# Fitting a nanobody to TerB

A phenylalanine sits on a loop of the tellurite resistance protein TerB, with aspartates beside it and helices nearby. That patch is the target for this series of nanobody variants. All structures and binding outcomes here are computed predictions, with no laboratory measurement behind them.

Target: MAGVCAGSPDRNRPDRKKKDEEMSFTDWLKRNVTEARDTMNAEITKFKSKDFLEAVVAGCVLVAYADGNITPEEKQKMMGYMKTSDQLKFFEQGDIIKLFQSYVEKFDFDPTIGTGEVMQVIGKFKGKPQAQLIVRVCCAIGAADGDFSAPEQAVVRRMCSELGLTPSDFGL

Starting nanobody: QLQLVESGGGLVQAGGSMRLSCAASRNIVNYMIGWHRQAPGKQRELVAKIFLMFTNYADSVKGRFTISRDNTKNTVYLQMNSLKVEDTAVYYCAAERKKKGEEYWGQGTQVTVSS

Co-folded model of the target and the binder:
């Protein structure tokens, strides 16, 4: 086992640990939200409903369209994230797929109409315990690749405003 | 080019509390920010990490330490309660943005817990 302390790019610190000792970002998210995940999953189970699923899927699509264009490859990648996410595992896959395709179609037709419908759907939850949960799930899915662009951040801030939530509670 | 500056360290009696601050030179929303520590003669270890609202803690500090952030000040905090002599170490703030291949470290702040 090599415990070498040679060569230092930052002169004030000991040798960096090997990369294989650090978890990947995605693995970190999966592992390190265990207690928050258990609480979130319990709340999702308590509030499992057609309207809640629609609000989450609609919100995720709005975030995905934050930069405007979304390619067929990006659509398939987003669908894959949603279908395999821990956050949506309590819902039927077919329902997730139908809702995703429905909102993608609305945004492809007219992003202004898509945006308006998302705000209407999520707005039903203003002042309810589900409001915070919707944003948390959208952040978890939207940042699954470890980056959250400035347009995506702005969209989530707008969702917070519609829901009566404070963006800083979500690290924004 | 992101700069991180730790502050708030010092001497504290066992059982006491202390809050460390990590001030960044610019917006850190997309960074995973972590507190690490290195005691004399030991390897550096992760203490806590935060990304957006998601947090994680080393088992040795769960229930005693809390990581938080204030994006209006570009600052991440580590609230340390029920301090033990074993918590004595130099504490480092690190920022990582894996998709961009970026990693930055502060210079560290000494925390000494006396019995």

Numbering runs sequentially along each chain, without an antibody scheme. Substitutions are always in the binder, and each step is compared with the reference, the best design so far.

## Step 1: N30S

Q: In CDR1, Asn30 rests against target Phe148 and hydrogen-bonds to its backbone and to Asp147. What's the verdict on N30S?

A: Favorable: predicted binding is stronger, and this becomes the reference. Ser30 keeps the bond to the Phe148 backbone and trades Asp147 for target Gln153. A short hydroxyl side chain probably fits neatly between these partners.

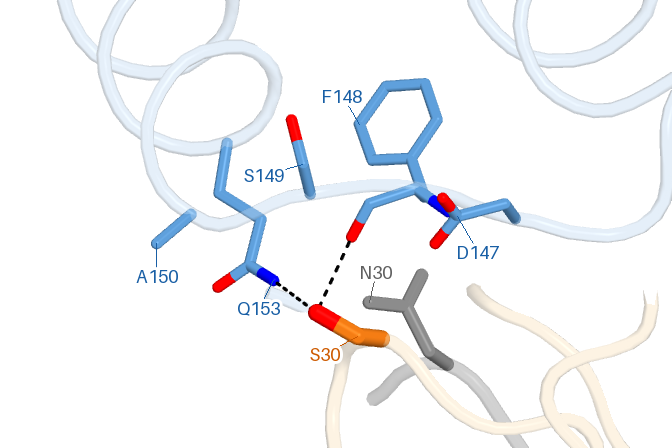
N30S near target Asp147, Phe148 and Gln153, with the old side chain gray, the new one orange and target residues blue. Here and below, any dashes link polar atoms that lie close in one sampled model; the discussion ignores those that don't recur across predictions.

## Step 2: L52S

Q: Leu52 in CDR2 leans on target Phe148. Could you tell me whether L52S improves affinity?

A: No, predicted affinity drops sharply, so Leu52 stays. The variant cannot be placed reliably on TerB. Small, polar serine likely leaves a hydrophobic space unfilled.

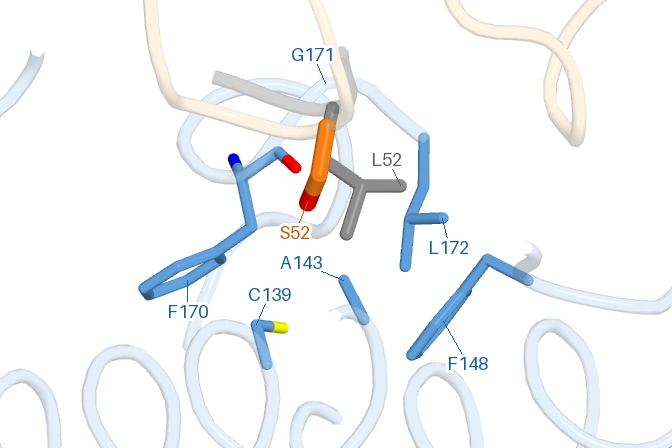
L52S laid onto the reference pose, near target Cys139, Phe148 and Phe170.

## Step 3: F51Y/F54V

Q: In CDR2, Phe51 touches target Phe25, Trp28, Ala143 and Gly146 through Phe148, while binder Phe54 meets target Trp28, Asn32, Cys139 and Ala140. Should I prioritize F51Y/F54V?

A: No, expected binding falls steeply, and the reference stands. No dependable complex emerges. Burying tyrosine's hydroxyl or losing bulk with valine could each be costly, but their effects cannot be separated here.

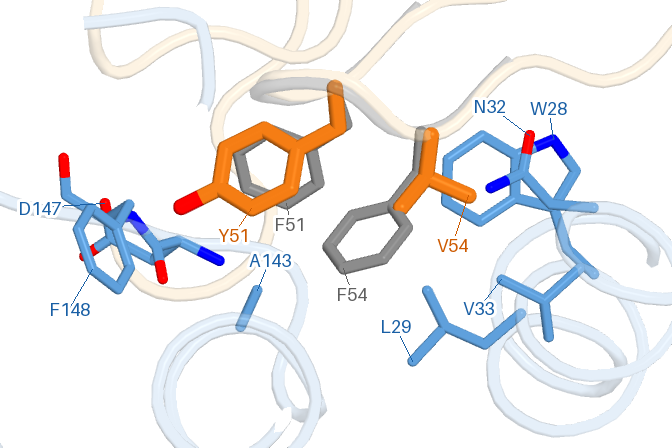
F51Y/F54V laid onto the reference pose, near target Trp28, Leu29 and Phe148.

## Step 4: F51M

Q: Binder Phe51 spans from target Phe25 and Trp28 to the Phe148 loop. How does binding shift, if at all, with F51M?

A: It shifts upward in the prediction, and Met51 joins Ser30 in the reference. Methionine keeps the ring's partners except Gly146. The binder resettles, adding a backbone-to-backbone hydrogen bond from Ser30 to target Phe148, while its Lys99 and Trp105 gain packing against target Asp145 and Pro14, respectively. A flexible hydrophobic chain may let neighboring loops seat better.

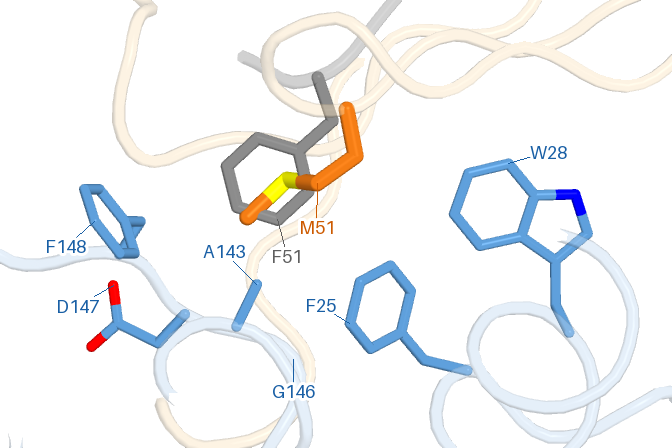
F51M among target Phe25, Trp28, Ala143 and Phe148.

## Step 5: S30V

Q: Ser30 hydrogen-bonds to target Gln153 and the Phe148 backbone. Does S30V hurt binding?

A: Yes, it hurts modelled binding badly, so serine stays. Val30 touches target Asp147 and Phe148 and retains the bond between backbones, but has no hydroxyl for serine's other bonds, which likely explains the drop. Elsewhere, binder Phe54 gains contact with target Trp28, while binder Glu103 loses its salt bridge to target Arg13.

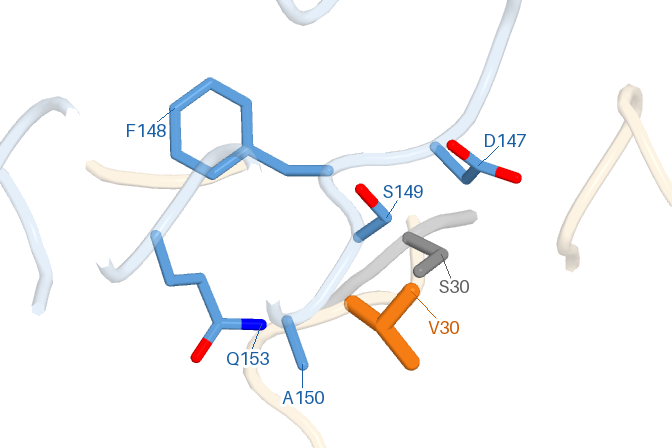
S30V beside target Asp147, Phe148 and Gln153.

## Step 6: L52W/M53T

Q: Leu52 sits against target Cys139 and Phe148, and its neighbor Met53 against target Arg136, Cys139 and Phe170. What's the verdict on L52W/M53T?

A: Unfavorable: predicted binding is far weaker, and neither substitution is kept. The binder's position becomes uncertain. Tryptophan may be too bulky, threonine too short, or both.

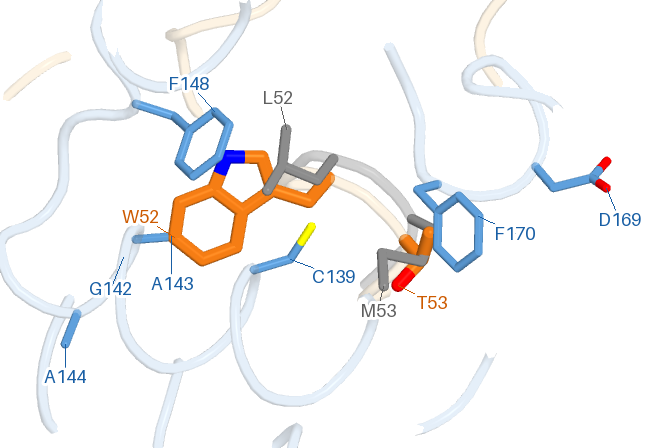
L52W/M53T laid onto the reference pose, near target Cys139, Phe148 and Phe170.

## Step 7: V29T

Q: Val29 in CDR1 contacts target Gln153 and Leu172. Does V29T improve affinity?

A: No, computed affinity drops, and valine remains. Thr29 touches the same residues, but the binder moves and Ser30 loses its hydrogen bonds to target Phe148 and Gln153. Swapping a methyl for a hydroxyl seems to unsettle the residue next door.

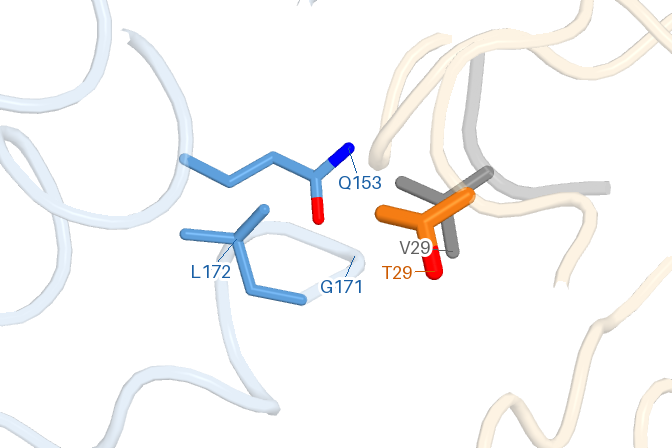
V29T beside target Gln153, Gly171 and Leu172.

## Step 8: K99R

Q: Lys99 in CDR3 lies against target Asp145 and Asp147, forming a salt bridge with Asp145. Does K99R deserve priority?

A: No, predicted binding falls, so lysine stays. Arg99 keeps those contacts, adding a salt bridge to target Glu152 and a hydrogen bond to the Asp147 backbone. However, the pose changes, and binder Ser30 loses hydrogen bonds to target Gln153 and the Phe148 backbone. The local gains apparently fail to cover that cost.

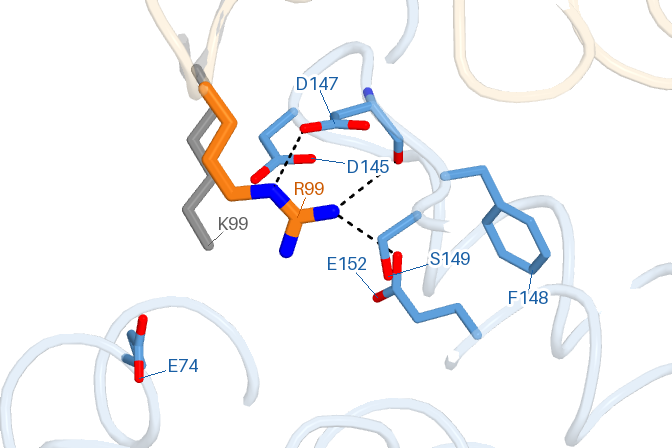
K99R near target Asp145, Asp147 and Glu152.

## Step 9: N56D/E103M

Q: Asn56 in CDR2 touches target Trp28, and Glu103 in CDR3 forms a salt bridge with target Arg13. Which way, if any, does N56D/E103M move binding?

A: Predicted binding moves upward, and both substitutions enter the reference. Asp56 contacts target Trp28 and Asn32, while Met103 has no steady partner. The binder repositions, and its Trp105 leaves target Arg13 and Pro14. These contacts do not readily explain the gain, and neither substitution can claim it alone.

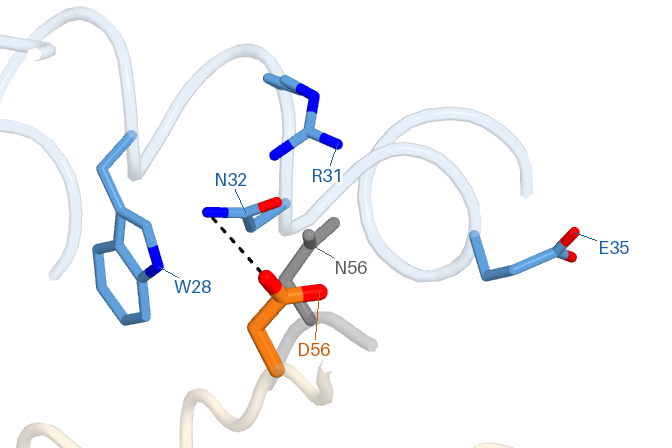
N56D near target Trp28, Arg31 and Asn32.

## Step 10: L52F

Q: Leu52 still nestles against target Cys139 and Phe148. Does L52F hurt binding?

A: Yes, predicted binding suffers greatly, and leucine is retained. No trustworthy arrangement of the complex appears. Since phenylalanine is also hydrophobic, size and shape probably matter here too.

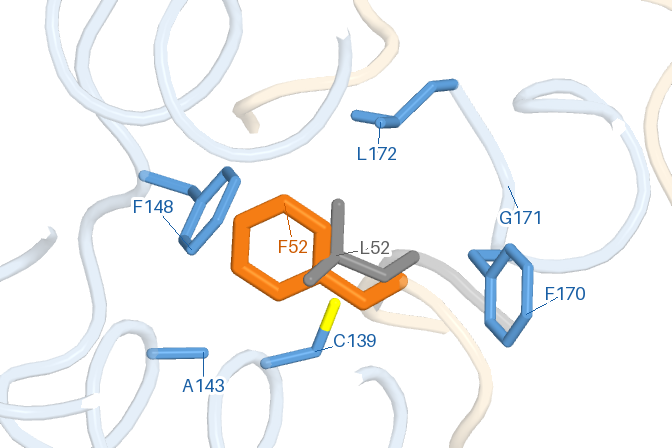
L52F laid onto the reference pose, near target Cys139, Ala143 and Phe148.

## Step 11: F54S

Q: Phe54 now rests on target Leu29, Cys139 and Ala140. What's the verdict on F54S?

A: Unfavorable: modelled binding is much weaker, so Phe54 stays. The variant has no reliable placement. Serine presumably cannot cover the largely nonpolar surface beneath the ring.

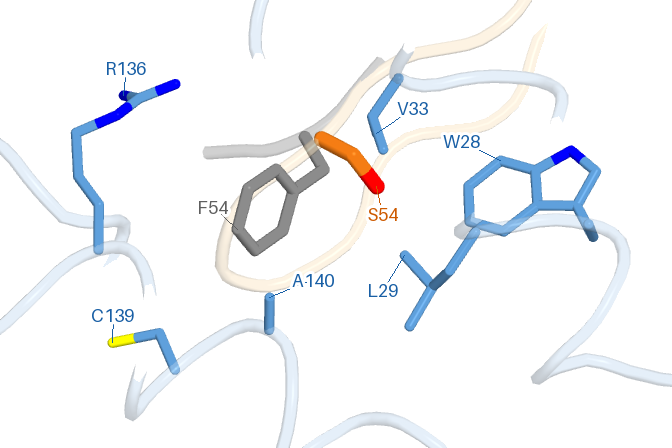
F54S laid onto the reference pose, near target Leu29, Cys139 and Ala140.

## Step 12: D56M

Q: Asp56 lies against target Trp28 and Asn32. Can you tell me whether D56M improves affinity?

A: No, predicted affinity is about steady, and the reference keeps aspartate. In a shifted pose, Met56 touches target Trp28 and Arg31. Such different side chains faring alike suggests that negative charge is not essential here.

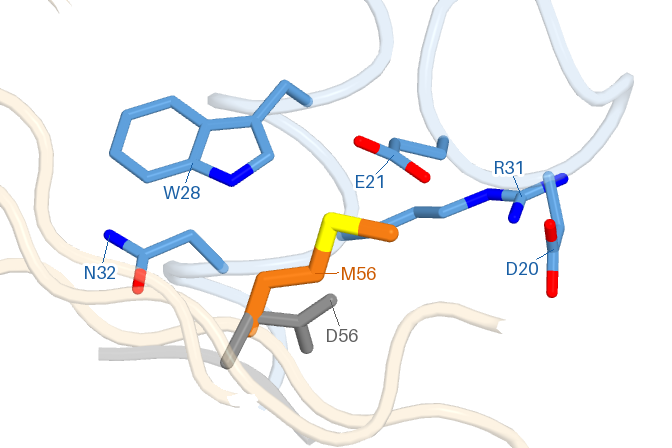
D56M near target Trp28, Arg31 and Asn32.

## Step 13: S30N/M103Y

Q: Ser30 bonds to target Phe148 and Gln153, while binder Met103 makes no lasting contact. Should I prioritize S30N/M103Y?

A: No, expected binding falls, and the reference holds. Tyr103 reaches target Arg16, but Asn30 rests on Phe148 without serine's hydrogen bonds. Binder Val29 also loses target Leu172, and binder Met51 loses target Ala143 and Phe148. Those losses plausibly drive the decline, though this pair alone cannot assign blame.

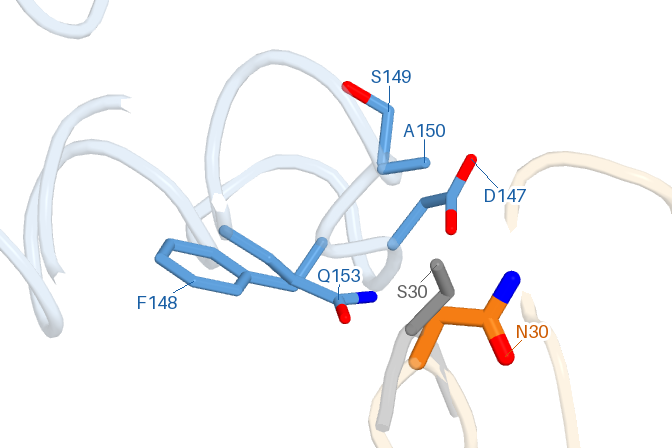
S30N beside target Asp147, Phe148 and Gln153.

## Step 14: L52Y/M53E

Q: Leu52 contacts target Cys139 and Phe148, and binder Met53 lies along target Arg136 and Phe170. How does binding shift, if at all, with L52Y/M53E?

A: It shifts far downward in the prediction, and the pair is dropped. The complex is too uncertain to read contacts from. Tyrosine may crowd the space leucine fills, and glutamate may sit poorly by Phe170 despite the nearby arginine.

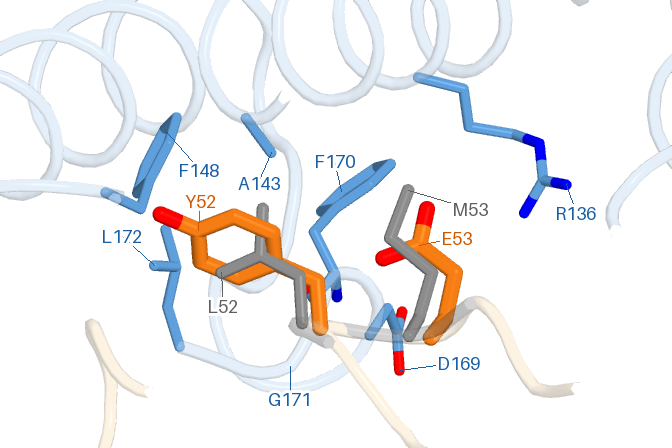
L52Y/M53E laid onto the reference pose, near target Arg136, Phe148 and Phe170.

## Step 15: S30N

Q: Ser30 links target Gln153 and the Phe148 backbone. Does S30N on its own hurt binding?

A: Yes, it hurts predicted binding severely, so Ser30 stays. Asn30 only grazes target Asp147 and Phe148, the binder moves, and its Val29 and Met51 lose the same contacts as in step 13. The longer amide likely fits poorly where serine's hydroxyl sits. The milder drop in step 13 suggests that Tyr103 partly compensates.

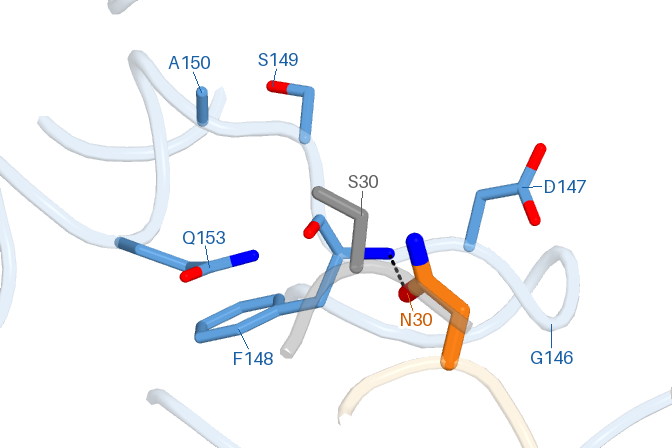
S30N near target Gly146, Asp147, Phe148 and Gln153.

## The resulting design: N30S/F51M/N56D/E103M

The best design overall is the reference from step 9, predicted to bind far better than the start and with a confidently modelled interface.

Final nanobody: QLQLVESGGGLVQAGGSMRLSCAASRNIVSYMIGWHRQAPGKQRELVAKIMLMFTDYADSVKGRFTISRDNTKNTVYLQMNSLKVEDTAVYYCAAERKKKGEMYWGQGTQVTVSS

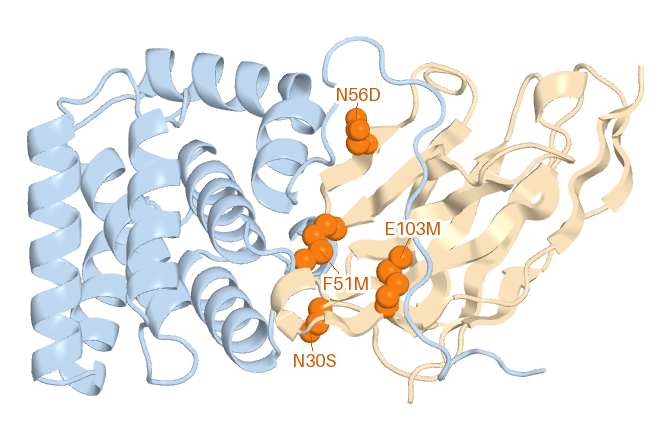
The final complex, with TerB pale blue, the nanobody pale orange and side chains that differ from the start as orange spheres.

## What TerB wants from a binder

The predictions favor a hydrophobic CDR2 with closely matched shapes. Flexible Met51 spans target Phe25, Trp28 and Phe148. Binder Leu52 fits against target Cys139 and Phe148, and binder Phe54 covers target Leu29, Cys139 and Ala140. Binder Met53 adds contact with target Arg136 and Phe170, though it is never varied alone.

In CDR1, they favor nonpolar Val29 beside a small hydrogen-bonding Ser30, which links the target's Phe148 backbone to Gln153. In CDR3, positive side chains meet acidic ones: Arg97 pairs with target Asp147, and Lys99 with target Glu74 and Asp145. Binder position 56 looks more permissive, accepting aspartate or methionine.

The predictions argue against serine at 52 or 54, aromatic rings at 52, and valine or asparagine at 30. Even conservative substitutions such as V29T and K99R are disfavored, apparently because they pull Ser30 away from its partners.